Designing a minibinder against an ACT domain protein from Thermoprotei

A phenylalanine sat in the middle of the target site, on a strand whose backbone was open for pairing, with a helix running alongside. The target was an ACT domain-containing protein from Thermoprotei, possibly just one domain of it, and the binder was an 89-residue miniprotein. Every structure and every verdict on binding here came from prediction, and nothing was measured.

Target sequence: MIVELGEKEIIVRRISTHIDARDVIEIINNTLERKDIKMIYNFEGSPGPLGEGIVIKIKLSKKLSNVDISVLRKIFELKGIPVKVNPA

Starting binder: SDAVDIRFRPDEGGRPRFRFTIPGGNRDELLDARRELAREIRREVRRARKSDDEETRRVRREFREFAEFIVDIIEMMLRRRRRRRARRR

Predicted structure:
């Protein structure tokens, strides 16, 4: 599982289970809840242990600040989740 | 960028696949999306009861659990639109 942080998009790839998806989305939501950022969620792929996995793409109504990116990156890294930062 | 309609149907012999977008627009679109997912969840429960083998039932259960997770996201977005609450756990 890998998290990609872009300017106005967060992409989570290779999600195998709804439990993993819930954990990642909870981190994102808790970090960004107070920022008045609207999110559009797209889900694609096949769940389960032998599937290709699910990709969640989250389009944001506002740019992530450098602070937000740093906080998210830190939290995911502490949990052992690879993070890729894609600047605009 | 695409407004994509839902396809929850597995192909014959294939694994179920998601292609679903939660609309970011208005309350009516969110309610419609929730209703559509609820319908698909009920359909999956019915299919699981008719399933012939354990592997198929397991795959359908995870698909259903994912659909329920998406419903939870929609309900969160509906709560955010109505009113912010200062309290969280």
């Amino acid at each position: 599982m890998i998290v990609e942080l872009g300017e106005k998009e967060i992409i989570v790839r290779r999600i195998s289970t709804h439990i993993d998806a819930r954990d990642v989305i909870e981190i994102i939501n808790n970090t960004l809840e107070r920022k008045d950022i609207k999110m559009i969620y797209n889900f694609e792929g096949s769940p389960g242990p032998l599937g290709e996995g699910i990709v969640i793409k989250i389009k944001l109504s506002k740019k992530l600040s450098n602070v937000d990116i740093s906080v998210l990156r830190k939290i995911f890294e502490l949990k052992g989740i690879p993070v890729k930062v894609n600047p605009a | 960028s695409d407004a994509v309609d839902i396809r929850f149907r597995p192909d014959e012999g294939g694994r179920p696949r998601f292609r679903f977008t939660i609309p970011g627009g208005n309350r009516d679109e969110l309610l419609d999306a929730r209703r559509e997912l609820a319908r698909e969840i009920r359909r999956e429960v019915r299919r699981a009861r008719k399933s012939d083998d354990e592997e198929t039932r397991r795959v359908r259960r995870e698909f259903r659990e994912f659909a329920e997770f998406i419903v939870d996201i929609i309900e969160m977005m509906l709560r955010r639109r109505r009113r912010r609450r200062a309290r969280r756990r």

In the starting model, the binder's first strand paired with the target's strand through backbone hydrogen bonds to Y41, F43 and G45. The binder's second helix laid F66, F69, I70 and I73 over a largely nonpolar surface that included target F43, the central phenylalanine. Each variant was compared with its parent, the best design up to that point, and all mutations were in the binder.

The first variant combined I22V and E65K. I22 had paired with the backbone of target Y41 and rested against Y41 and F43, while E65 had touched target H18. Predicted binding was unchanged, and the parent stayed. The pose shifted, with valine keeping the strand contacts and lysine finding no lasting partner. The smaller hydrophobic residue seemed adequate at position 22, at least in this combination.

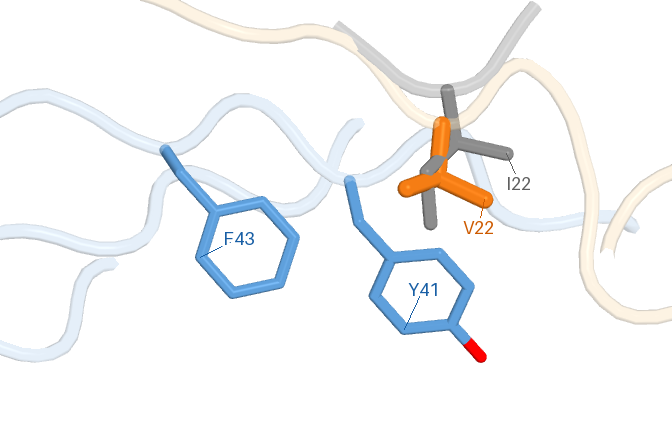
I22V beside target Y41 and F43, with the old side chain in gray, the new one in orange and target residues in blue. Each close-up shows one of several predicted models, with close polar atoms joined by dashes; some don't hold up in repeat predictions, and the text doesn't count them.

E62R and E65R changed the second helix. E62 had contacted target T17, H18 and P47, hydrogen bonding to H18, and E65 had also leaned on H18. The pair improved predicted binding and became the parent. In a shifted pose, R62 hydrogen bonded to the backbone of target S46 and P47, and R65 bonded to and lay against P47. Arginine can donate hydrogen bonds to a loop's exposed carbonyls, which glutamate cannot. That may explain the gain, though neither mutation could be credited alone.

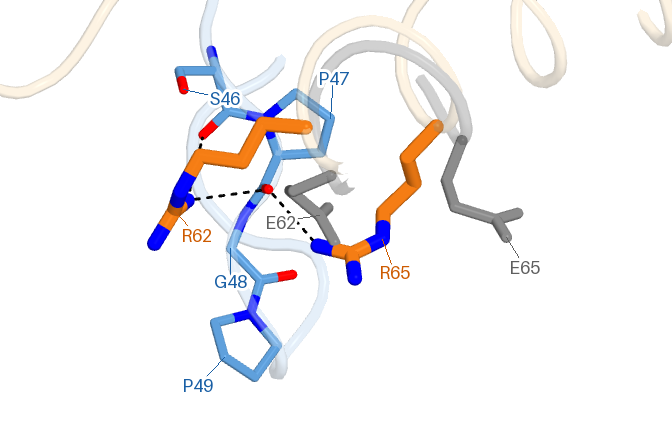
E62R and E65R near target S46, P47, G48 and P49, with the old binder laid onto the new pose.

F20M came with M76Q. On the strand, F20 had paired with the backbone of target F43, and on the second helix M76 had touched target R22 and I25. Predicted affinity was much lower. M20 kept the backbone bond, while Q76 retained R22 but lost I25. Removing an aromatic ring, putting a polar group near a nonpolar surface, or both could have been responsible.

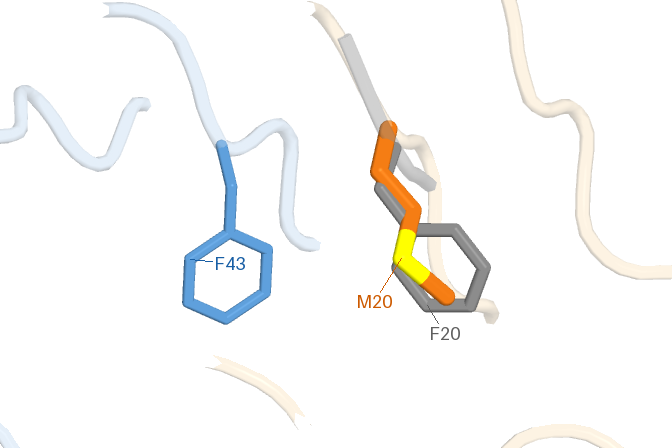
F20M beside target F43.

R19T replaced a strand arginine that had formed a salt bridge with target E44. This variant came out far behind in the prediction. Threonine only grazed target N42, F43 and E44, and binder R62 lost its bonds to the target loop. Although threonine generally suits strands, it probably lacked the reach and charge to engage E44.

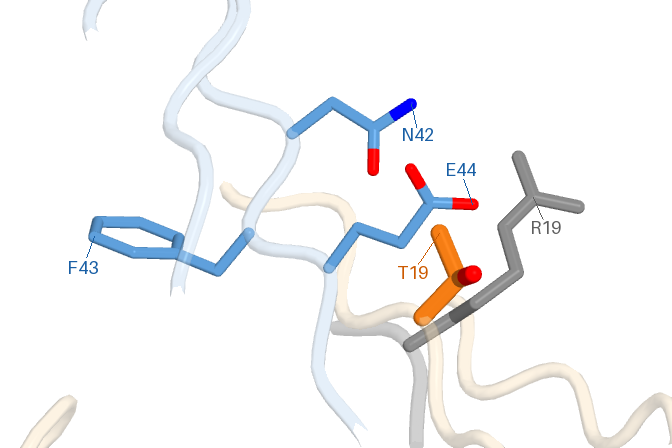
R19T opposite target N42, F43 and E44.

The next variant carried G24V and I73V. G24, in the loop after the strand, had only brushed target M39 and Y41, while I73 had sat against target I25 and F43. Predicted binding was reduced. V24 nevertheless paired with the M39 backbone and contacted M39 and Y41, and V73 kept its partners, although binder I22 lost its packing against Y41. Lost loop flexibility or a looser fit at position 73 may have outweighed the added contacts.

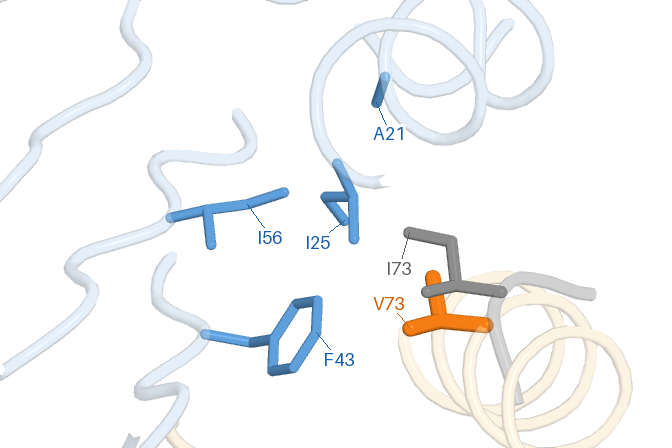
I73V among target A21, I25, F43 and I56.

F20I changed only the strand residue that paired with target F43. It was computed to be unfavorable. The backbone bond survived, but binder I22, R65 and F69 lost packing against target Y41, P47 and I15, respectively. Since both variants lacking F20 fell behind with that bond intact, the ring may have helped to support the binder's own shape.

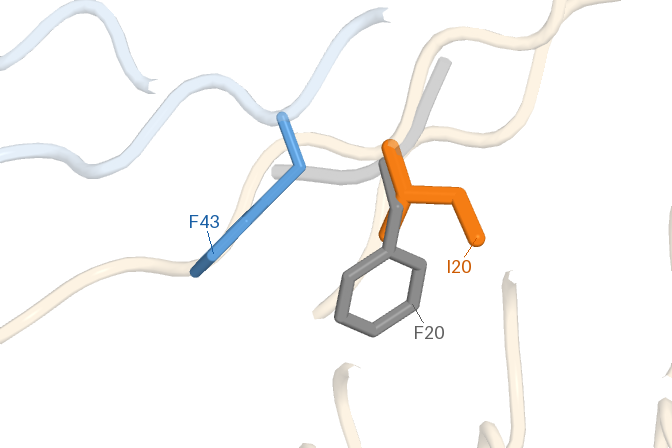
F20I beside target F43.

R81E reversed a charge late in the second helix, where the arginine had made no persistent contact with the target. The variant came out ahead in the prediction and was carried forward. E81 had no steady partner either, but neighboring R80 now hydrogen bonded to the backbone of target N29 and formed a salt bridge with target E33. Glutamate plausibly eased repulsion in this arginine-rich stretch and steadied the helix.

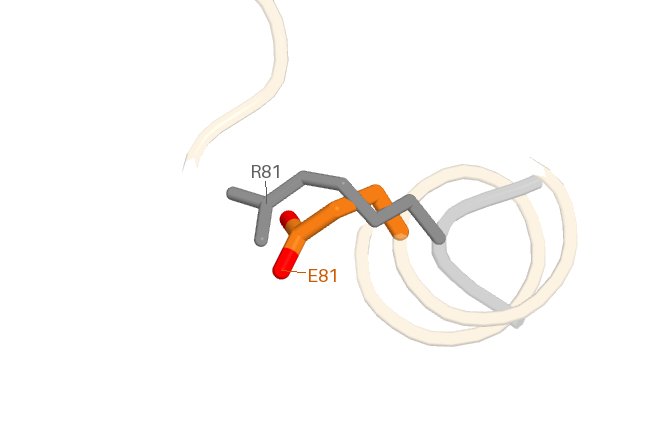
R81E on the binder, with no target residue near enough to draw.

R17T and R19T were then made together. In the new parent, loop residue R17 had formed a salt bridge with target E44, and R19 had lain against the same glutamate. Predicted binding was sharply reduced. T17 touched target G45, T19 hardly reached the target, and binder R62 lost its bond to S46. Removing both positive charges near E44 was a likely cause, though R19T alone had been very costly in the earlier parent.

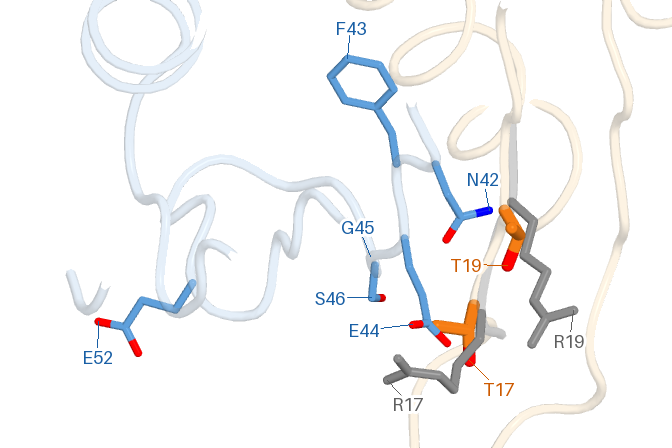
R17T and R19T near target N42, F43, E44, G45, S46 and E52.

T21S trimmed a strand threonine that had hydrogen bonded to target N42. Predicted affinity was lower. Serine kept that bond, so the contacts did not explain the result. Threonine's stronger preference for strands was one possible reason.

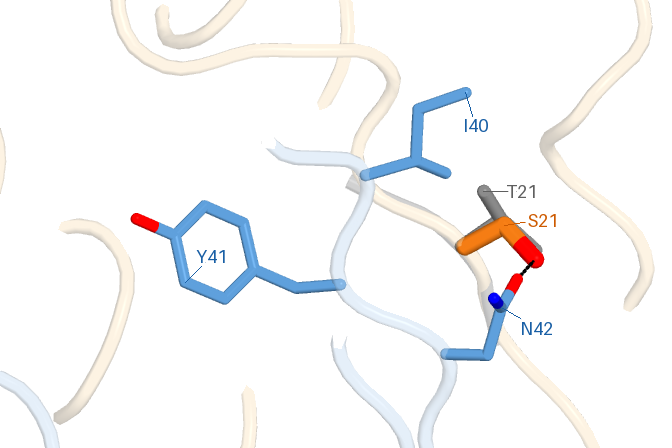
T21S opposite target I40, Y41 and N42.

Another variant joined R17T to T21S, altering the binder's salt-bridge partner for target E44 and its hydrogen-bond partner for target N42. The combination came out behind in the prediction. T17 settled against target G45, and S21 still bonded to N42. The setback resembled that of T21S alone, so it showed no clear added cost from losing R17.

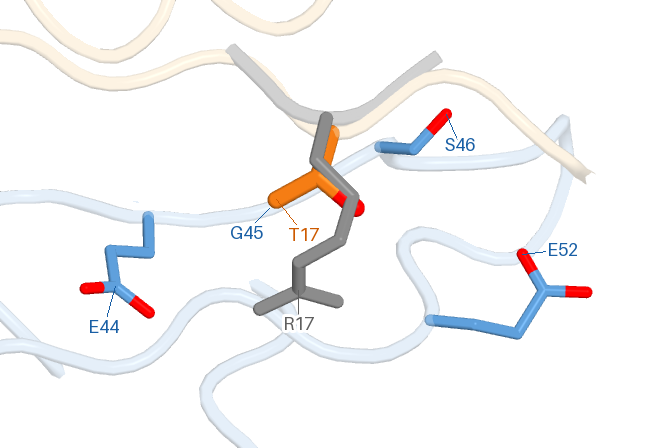
R17T near target E44, G45, S46 and E52.

I22F and M76L exchanged hydrophobic side chains. I22 had contacted target Y41 and F43, and M76 had contacted target R22 and I25. The prediction put the variant about level with the parent, which was kept. F22 preserved the strand contacts, while L76 touched only R22. Position 22 thus seemed tolerant of size, and losing the contact between position 76 and I25 was not necessarily costly.

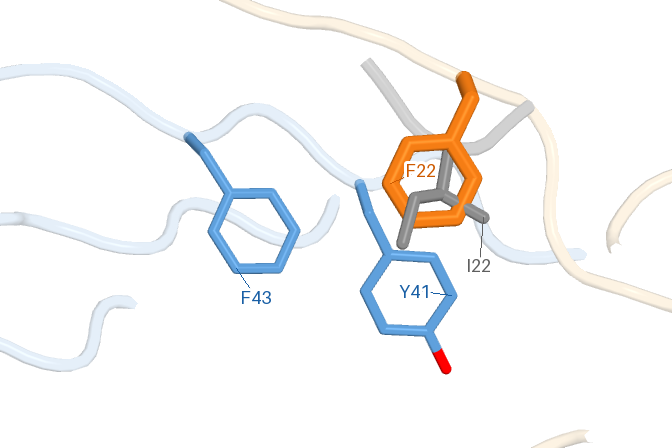
I22F against target Y41 and F43.

R19T was next made alone in the parent carrying E81, where R19 lay along target E44 without a salt bridge. It was computed to be strongly unfavorable. Threonine again scarcely met the target strand, and binder P16 and R62 lost their hydrogen bonds to target S46. This mutation was therefore enough to account for the large drop with R17T and R19T together. The long arginine may have helped to seat this end of the interface.

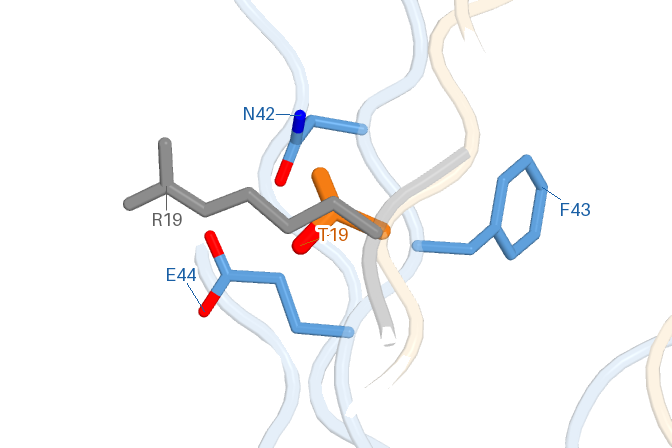
R19T beside target N42, F43 and E44.

F18E altered the strand residue that had paired with the backbone of target G45. Predicted affinity fell steeply. Glutamate maintained the pairing, but binder R17 lost its salt bridge to target E44, and binder P16 and R62 let go of target S46. Either the missing ring or a new negative charge near E44 could have unsettled the region.

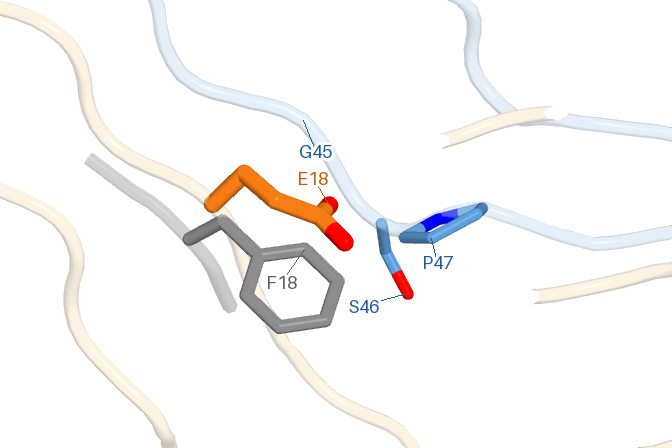
F18E near target G45, S46 and P47.

G25N arrived with D28R. Loop residue G25 had skimmed target M39 and Y41, and D28, in the first helix, had no stable target contact. Predicted binding was essentially unchanged, so neither mutation was kept. N25 touched and hydrogen bonded to Y41, while R28 remained unengaged. A hydrogen bond at the rim may have done little more than replace one to water.

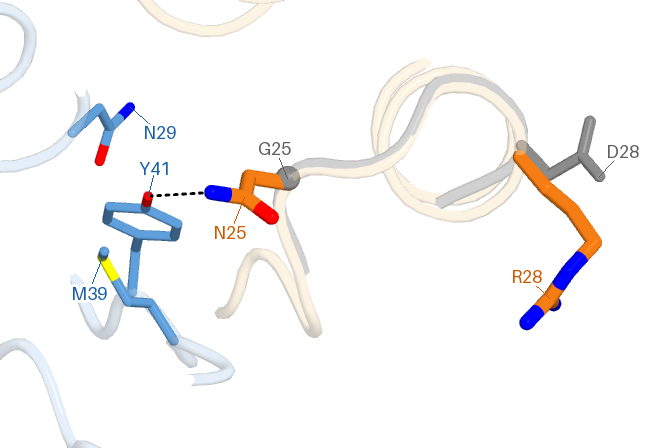
G25N and D28R with target N29, M39 and Y41.

P23R replaced a loop proline that had made only glancing contact with target M39 and I40. The variant came out neither ahead nor behind in the prediction, and the parent remained. Arginine made similarly faint contact, suggesting that this side chain contributed little to the interface.

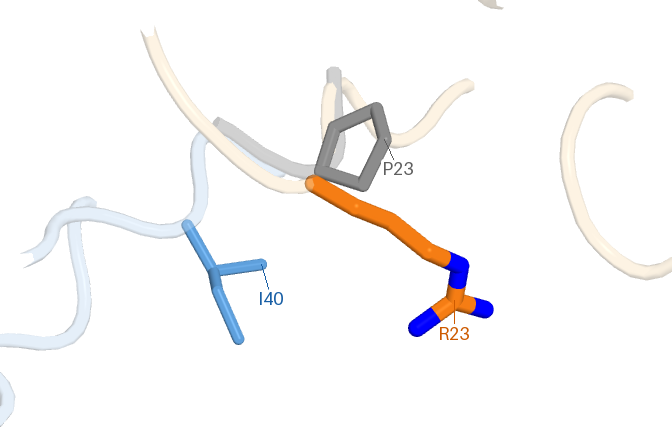
P23R near target I40.

F69Q changed a residue of the second helix that had nestled among target I15, H18, A21, F43, I54 and I56. Predicted binding was greatly reduced. Glutamine touched only H18, and polar contacts to target E44 and S46 disappeared elsewhere. The ring had apparently filled a hydrophobic pocket between the target's helix and strands, which a polar amide suited poorly.

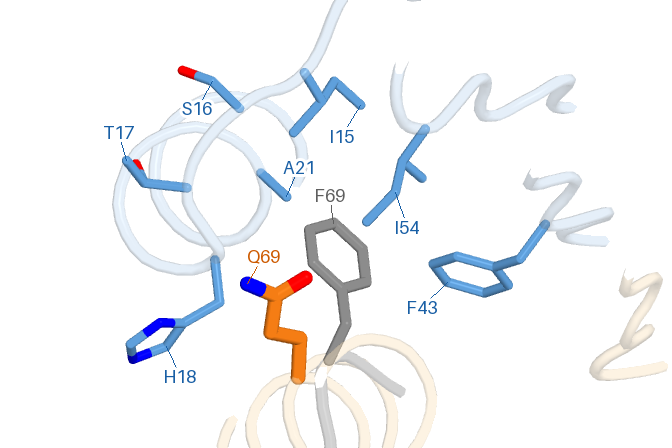
F69Q among target I15, S16, T17, H18, A21, F43 and I54.

F18S put a small, neutral residue in place of the phenylalanine paired with target G45. The prediction placed it far behind the parent. The backbone bond held, but the pose shifted, and binder R62 and R65 lost contacts with target S46 and P47, respectively, while other contacts formed. Because serine and glutamate both fared badly here, loss of the bulky ring was a better explanation than charge alone.

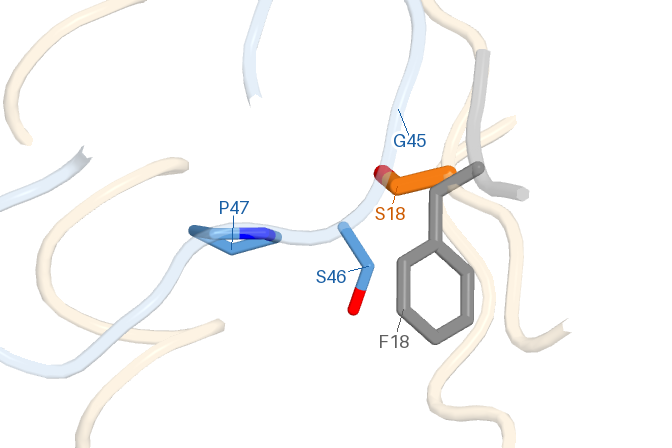
F18S near target G45, S46 and P47.

The best design overall carried E62R, E65R and R81E. Its predicted binding was improved over the start, and its interface was modelled with confidence.

Final binder: SDAVDIRFRPDEGGRPRFRFTIPGGNRDELLDARRELAREIRREVRRARKSDDEETRRVRRRFRRFAEFIVDIIEMMLRRERRRRARRR

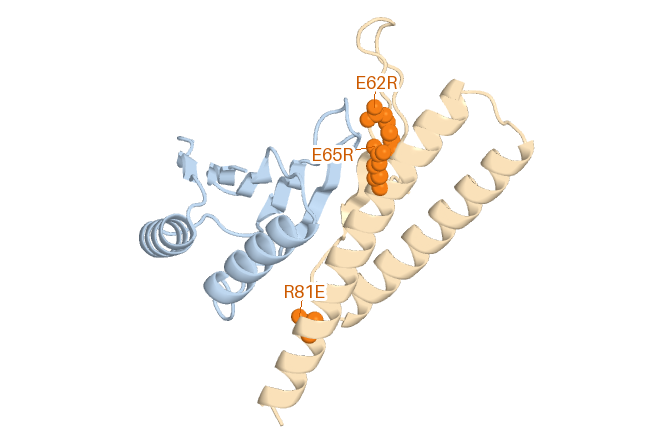
The whole final complex, with the target in pale blue, the binder in pale orange and the side chains that differ from the start as orange spheres.

Taken together, the predictions favored a binder that paired a strand with target Y41, F43 and G45 and covered the adjoining hydrophobic surface with a helix. Along the binder's strand they preferred phenylalanine at 18 and 20, arginine at 19 beside target E44, and threonine at 21 beside target N42. Position 22 accepted smaller and larger hydrophobic residues in the combinations tried. On the helix, they favored aromatic F69 in the pocket by target F43, with nonpolar F66, I70 and I73 around it.

At the edges, the predictions favored the binder's arginine pair at 62 and 65 facing the target loop from S46 to P49, and glutamate at 81 among arginines that reached target E26 and E33. Extra contacts from the binder's loop after the strand brought no predicted gain. The changes to avoid were a polar residue at 69, a short one at 19, serine at 21, and loss of the rings at 18 and 20, even when the backbone pairing stayed intact.